A nanobody against the Caldicellulosiruptor YabP family protein

Target, the YabP family protein from Caldicellulosiruptor: MDERKNLKSKIHSVLIENREKITINGVDDVESFDENNIILVINDELLVIKGFDLRINKINTETGEVFIEGQIYSLEYGESPKKGLLSRLFK

Starting nanobody, numbered sequentially along the chain: ELQLVESGGGLVQAGGSLTVSCAASGDVESIFVQGWSRQAPGKERELVAEIGIFGGTSYADTVKGRFTISRDNAKNTLYLQMNSLKPEDTAMYYCAARLLLGGEYSPDHWGQGTQVTVSG

Backbone model:
């Protein structure tokens, strides 16, 4: 039996505490963020975190860990990252 | 607290190559993302390339395949290698950085710019 249809390249995990803190492992990039939306790239997919007063407190690039605080409303996995320049800098 | 100083601009013939540099000092350990933008006379400023804290890069379509952004963390220096230059690449090139603790609430930090002029 072919168990491999779409092998995952690395482990991804999410820990949510009191809907106020998120610890996320296996992050490949931070696509964008502001106080209401944080968009991460994980295994060639987007994870959209919506909330209020969201902040990225810490990033560990060795482990792909991202630490987020704020009031968390939703986490939604979805579409592949868009190709091309995504502005993380203001013009 | 974060200072960015560009260098390496100049006059170059079409088809030629040029590397611009951006030396960072101050709060360099707080940098979340760095990049290059450019502004030609009479045009709006446009983002050219950026490199994130995880090392991922992205490029504007107009420079993809010709320009390469890179970073030397030991020297706190950001580079933009520009190949196959065209007259439309003529612009003031600005180094930019965004600090992690600033989020979107703080403005990006910008250098003074370095002029790149492509003749022919």

Every structure and outcome here is computed, and none comes from a measurement.

Trial 1. The replacements are Arg98 to Trp and Gly103 to Met, both in the binder's CDR3. The starting design has no reliable pose, so the old residues' contacts are unknown. The variant ranks lower than the start. It cannot be placed on the target either, leaving no contacts to explain the result.

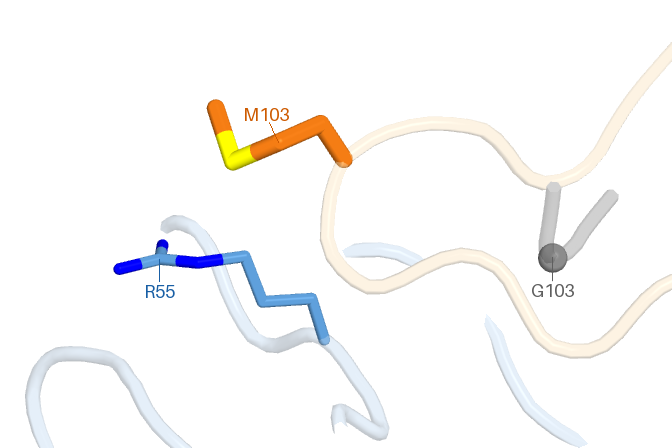
Gly103 to Met near target Arg55, with the old binder laid onto the new pose, the old residue gray, the new one orange and the target's blue. These views use one predicted model apiece and draw its polar contacts as dashes; the discussion ignores those that don't recur across predictions.

Trial 2. Ile51 to Glu and Phe54 to Asn make two hydrophobic CDR2 residues of the starting design polar. Predicted affinity falls. The pose remains uncertain, so the loss of nonpolar surface is only a possible cause.

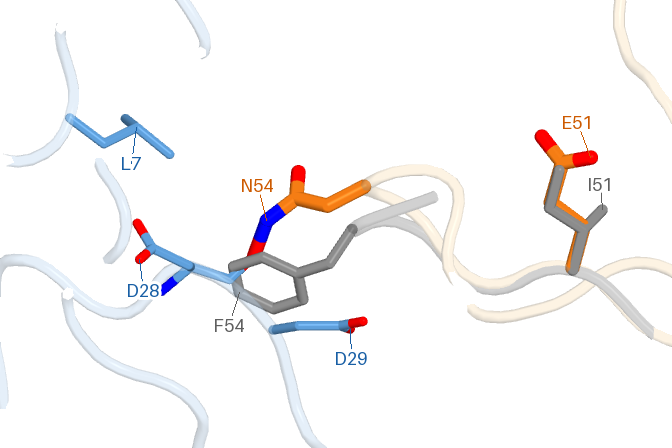
Ile51 to Glu and Phe54 to Asn with target Leu7, Asp28 and Asp29, the old binder laid onto the new pose.

Trial 3. The same positions take the reverse pair, Ile51 to Asn and Phe54 to Glu. The result is inferior to the start by the score. No dependable contacts emerge, and neither arrangement shows which position is responsible.

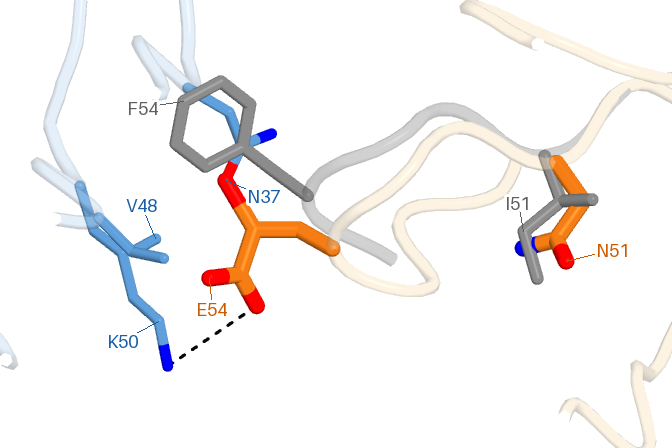
Ile51 to Asn and Phe54 to Glu with target Asn37, Val48 and Lys50, the old binder laid onto the new pose.

Trial 4. Gly35 to Tyr in CDR1 and Asp108 to Trp in CDR3 add two aromatic side chains to the start. This design ranks lower. Its placement is too doubtful to suggest why.

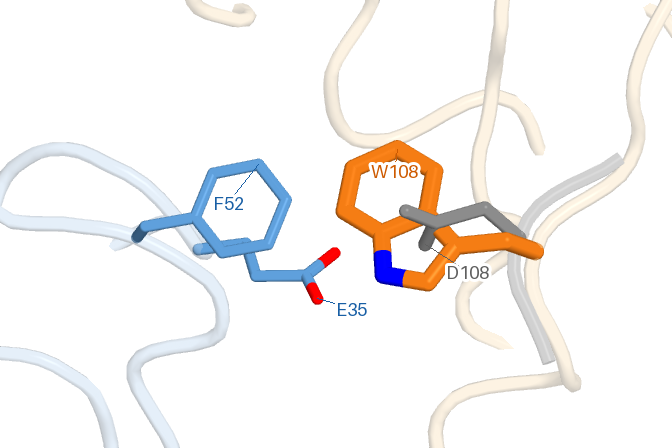
Asp108 to Trp with target Glu35 and Phe52, the old binder laid onto the new pose.

Trial 5. Tyr105 to Gly and Asp108 to Ala remove a ring and a negative charge from CDR3. Predicted affinity is about unchanged. The pose is still unresolved, and the start remains the best design so far.

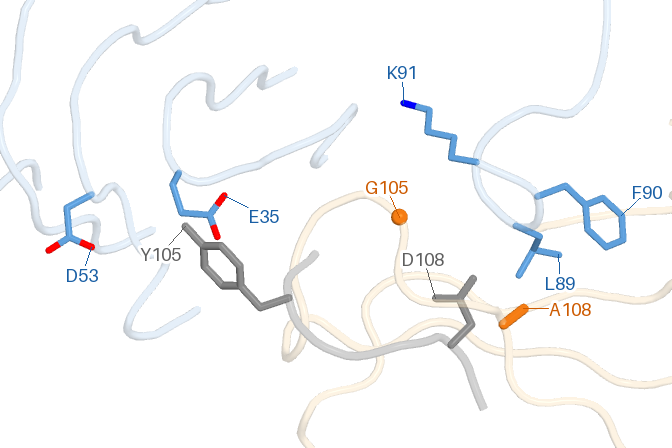
Tyr105 to Gly and Asp108 to Ala with target Glu35, Asp53 and Leu89 through Lys91.

Trial 6. Arg98 to Trp is made alone, trading a flexible, positive CDR3 side chain for a bulky ring. Predicted affinity falls, with no trustworthy pose to explain it. This replacement could therefore account for trial 1 without any effect from Met103.

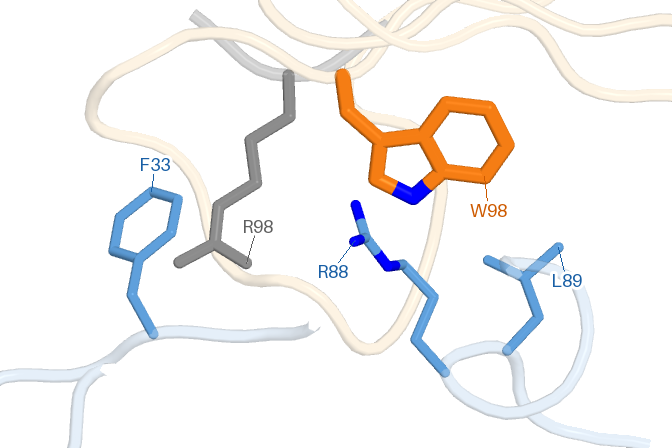
Arg98 to Trp with target Phe33, Arg88 and Leu89.

Trial 7. In CDR2, Glu50 to Trp removes a charge and Phe54 to Val shrinks a hydrophobic side chain. The pair is inferior to the start by the score. Contacts remain undefined, and the two effects cannot be separated.

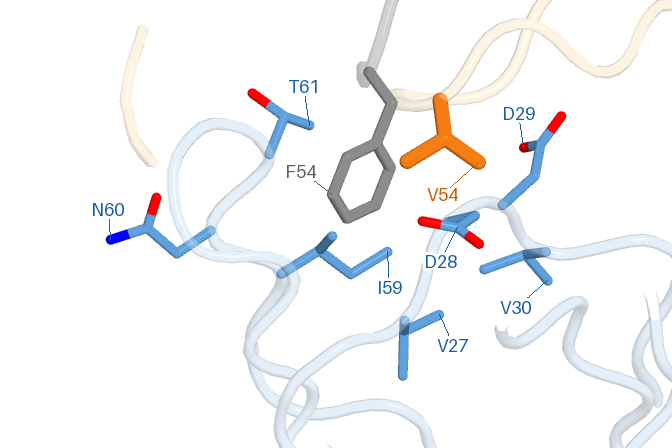
Phe54 to Val with target Val27 through Val30 and Ile59 through Thr61.

Trial 8. Phe32 to Trp in CDR1 and Glu104 to Ser in CDR3 replace two residues whose contacts are unknown. The variant ranks higher and becomes the best design so far. It has a credible pose, in which Trp32 lies against target Val30, Ser32, Phe33 and Arg88 and hydrogen-bonds to the Val30 backbone, while Ser104 grazes target Phe33. The larger ring may anchor the loop, and losing a negative charge may suit this acidic stretch of the target, but neither replacement is tested alone.

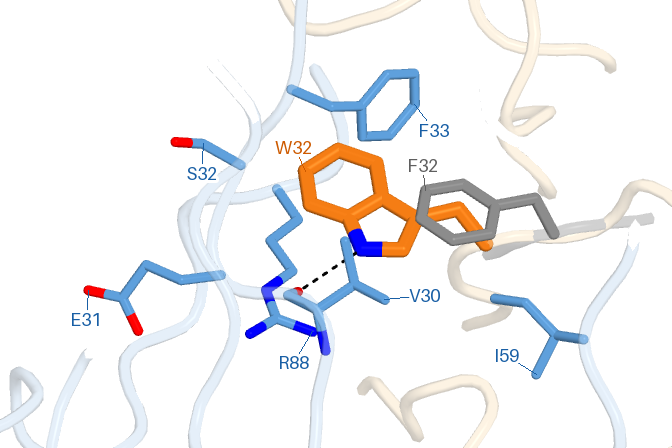
Phe32 to Trp with target Val30 through Phe33, Ile59 and Arg88.

Trial 9. Trp32 to Glu replaces the ring that touches target Val30, Ser32, Phe33 and Arg88. Predicted affinity falls sharply, and the binder no longer has a clear placement. Since Ser104 is still present, the pose seems to depend on Trp32. A carboxylate covers less surface and may be repelled by nearby target Asp29 and Glu31.

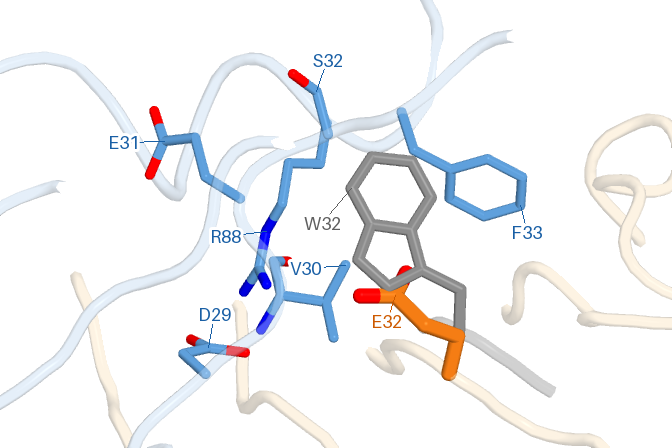
Trp32 to Glu with target Asp29 through Phe33 and Arg88.

Trial 10. Ser58 to Asn alters a CDR2 residue resting against target Leu86. The variant ranks about level and is not carried forward. Asn58 meets the same leucine, which suggests that either small polar side chain serves here.

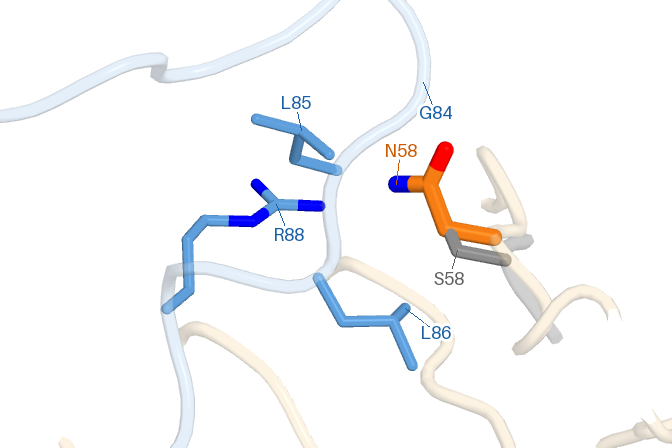
Ser58 to Asn with target Gly84 through Leu86 and Arg88.

Trial 11. Phe54 to Gln in CDR2 is paired with Leu99 to Val in CDR3. Phe54 nestles among target Val27, Asp28, Asp29, Ile59, Thr61 and Gly64, whereas Leu99 only brushes target Phe33. The variant is far inferior by the score, and its pose becomes uncertain. Losing the ring's broad contact is the likelier cause, though the valine may contribute.

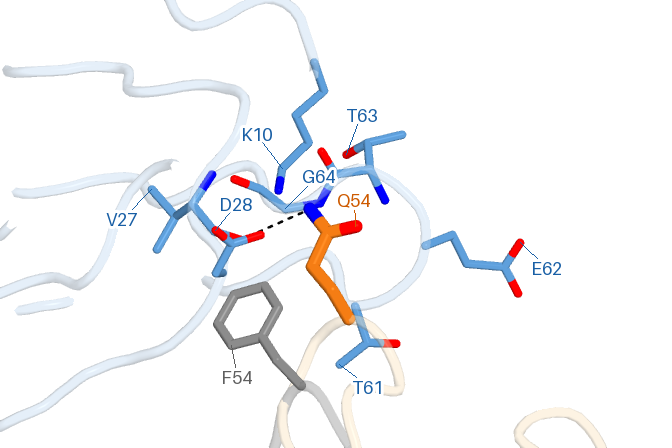
Phe54 to Gln with target Lys10, Val27, Asp28 and Thr61 through Gly64.

Trial 12. Arg98 to Phe and Leu100 to Ile both alter CDR3. Arg98 touches target Leu89 and hydrogen-bonds to the backbone of target Arg88, and Leu100 sits against target Phe33 and Ile59. The design ranks far lower and lacks a reliable pose. A rigid ring may crowd position 98, or isoleucine's earlier branch may fit poorly where leucine did.

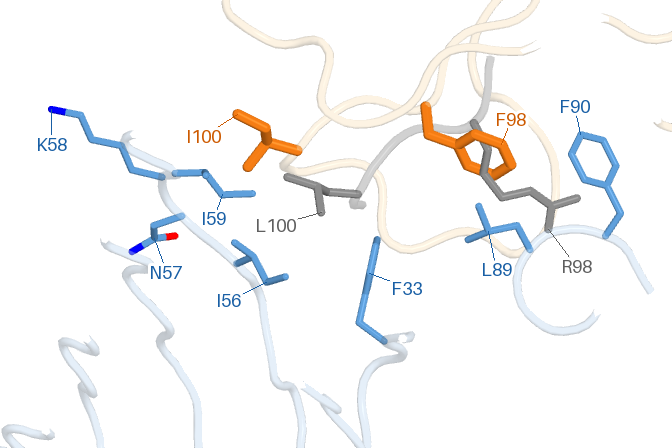
Arg98 to Phe and Leu100 to Ile with target Phe33, Ile56 through Ile59, Leu89 and Phe90.

Trial 13. Binder Val33 to Pro changes a CDR1 residue in contact with target Arg88 and Leu89. Predicted affinity falls, and the new contacts cannot be assigned. Proline restricts the backbone and lacks an amide hydrogen, so it may distort the loop beside Trp32.

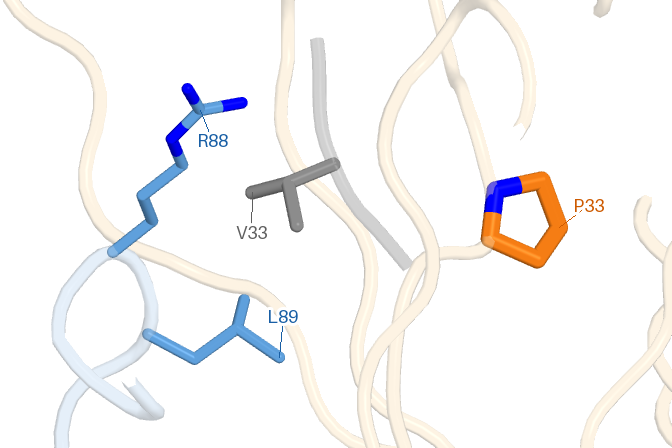
Val33 to Pro with target Arg88 and Leu89, the variant laid onto the earlier pose.

Trial 14. Ser58 to Tyr and Tyr59 to Phe change neighbours in CDR2. The serine leans on target Leu86, which the tyrosine only just reaches. By the score the pair is far inferior, with no settled pose. Given that Asn is tolerated at 58, Tyr may be too large there, although the hydroxyl lost at 59 could also matter.

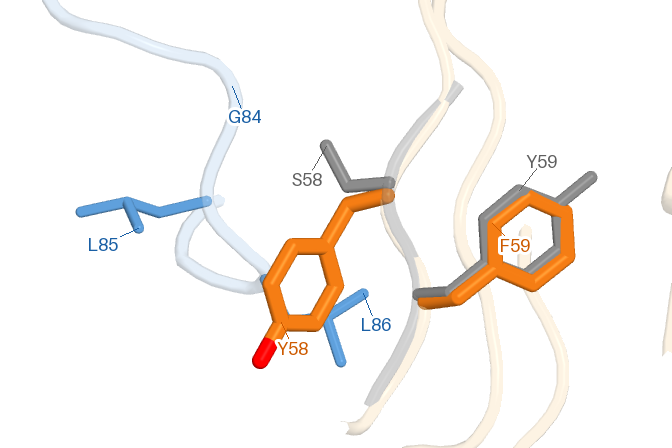
Ser58 to Tyr and Tyr59 to Phe with target Gly84 through Leu86, the variant laid onto the earlier pose.

Trial 15. Gly52 to Glu and Phe54 to Glu put two acids in CDR2. Gly52 has marginal contact with target Arg88, and Phe54 covers the patch around target Val27 and Ile59. Predicted affinity falls steeply, and the placement becomes doubtful. Plausible causes are the missing ring, repulsion from target Asp28 and Asp29, and too little room at 52.

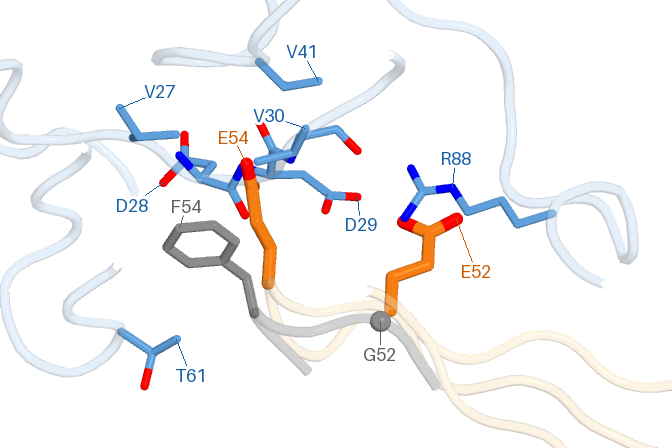
Gly52 to Glu and Phe54 to Glu with target Val27 through Val30, Thr61 and Arg88, the variant laid onto the earlier pose.

Trial 16. Binder Val33 to Tyr enlarges the side chain facing target Arg88 and Leu89. The variant ranks lower and gives no dependable contacts. Together with the proline result, this suggests that the position needs a compact side chain on an ordinary backbone.

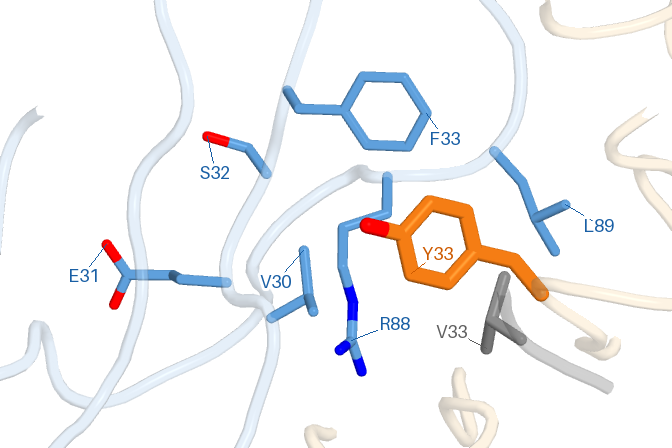
Val33 to Tyr with target Val30 through Phe33, Arg88 and Leu89.

Trial 17. Gly103 to Ser adds a small side chain where CDR3 skims target Phe33. The result is superior by the score, and Ser103 joins Trp32 and Ser104 in the best design so far. The serine rests against target Asp34, while framework Leu47 loses contact with target Phe90. A small polar group probably suits this acidic neighbour, though no hydrogen bond between them is modelled.

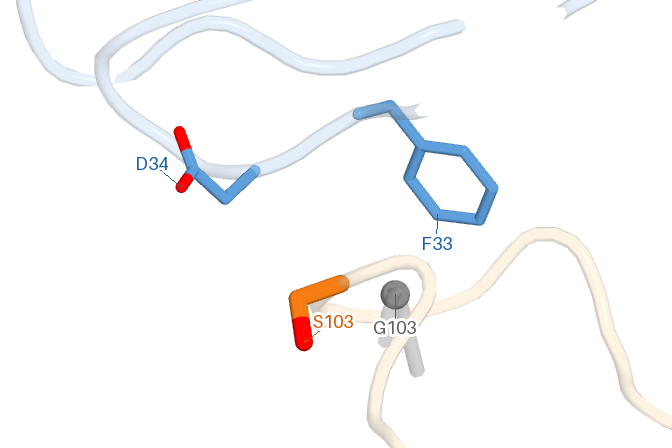
Gly103 to Ser with target Phe33 and Asp34.

Trial 18. Ile53 to Val in CDR2 accompanies Asp108 to Pro in CDR3. Ile53 contacts target Ile59 and Thr61, while Asp108 touches target Leu89 and hydrogen-bonds to the backbone of target Phe90. Predicted affinity rises, and both replacements are kept. Their own contacts weaken: Val53 only brushes the same two partners, and Pro108 grazes Leu89. Elsewhere, binder Leu47 regains target Phe90 and binder Arg98 hydrogen-bonds to the backbone of target Leu89. The gain may thus be indirect, perhaps from proline stiffening CDR3, but neither replacement is isolated.

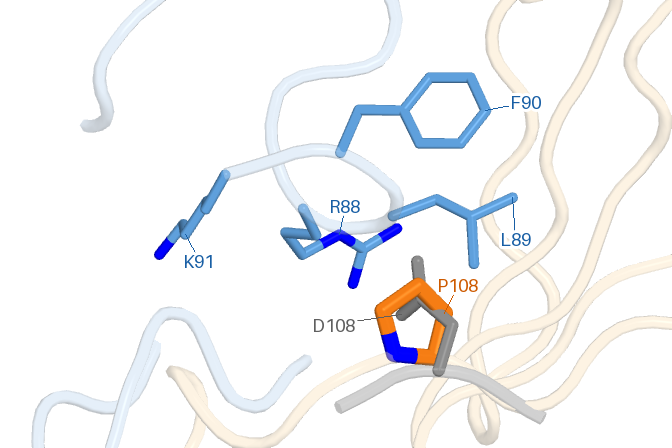
Asp108 to Pro with target Arg88 through Lys91.

Trial 19. Arg98 to Gly removes the side chain of a CDR3 residue that lies against target Leu89 and hydrogen-bonds to its backbone. The variant ranks higher and is kept. Gly98 scarcely reaches that leucine, and binder Trp32 loses its hydrogen bond to target Val30. However, binder Glu50 now presses against target Arg88, and Val53 against target Ile59 and Thr61. Removing bulk may let the surfaces settle closer, which would fit the lower ranks of the variants with Trp or Phe at 98.

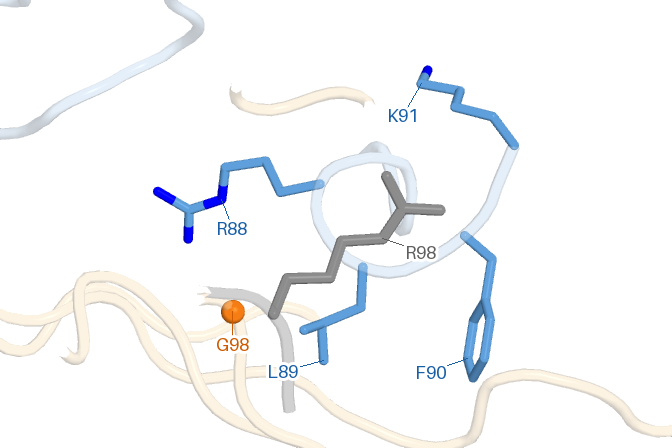
Arg98 to Gly with target Arg88 through Lys91.

The best design overall comes from trial 19: ELQLVESGGGLVQAGGSLTVSCAASGDVESIWVQGWSRQAPGKERELVAEIGVFGGTSYADTVKGRFTISRDNAKNTLYLQMNSLKPEDTAMYYCAAGLLLGSSYSPPHWGQGTQVTVSG

It carries Phe32 to Trp, Ile53 to Val, Arg98 to Gly, Gly103 to Ser, Glu104 to Ser and Asp108 to Pro. It ranks far higher than the start, and its interface is predicted with moderate confidence.

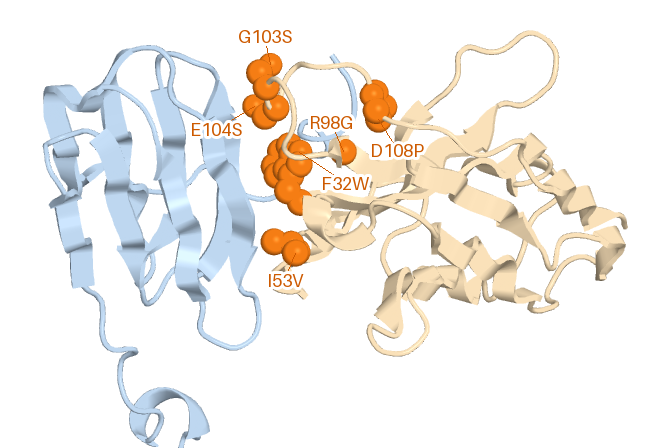
The final complex, with the target pale blue, the binder pale orange and the side chains that differ from the start as orange spheres.

Against this target, the predictions favor large hydrophobic side chains on the strands. Binder Trp32 covers target Val30, Phe33 and the adjacent loop residue Arg88. Binder Phe54 spans target Val27 through Asp29, Ile59, Thr61, Gly64 and Val66, with binder Val53 alongside, and Leu100 meets target Phe33, Ile56, Lys58 and Ile59. Small polar residues suit the nearby part of CDR3, where Ser103 touches target Asp34 and Ser104 forms a backbone-to-backbone hydrogen bond with target Phe33.

On the target's C-terminal loop, they favor an acid at binder position 50, whose Glu forms a salt bridge with target Arg88, amid mostly nonpolar contacts. Binder Val33, Ala96 and Pro108 surround target Leu89, and framework Leu47 and Trp110 meet target Phe90. Binder positions 33, 58 and 98 appear to need compact residues. The predictions disfavor Glu at 32, Pro or Tyr at 33 and Trp at 98. On the weaker evidence of paired replacements, they also disfavor a ring at 58 and the loss of the ring at 54.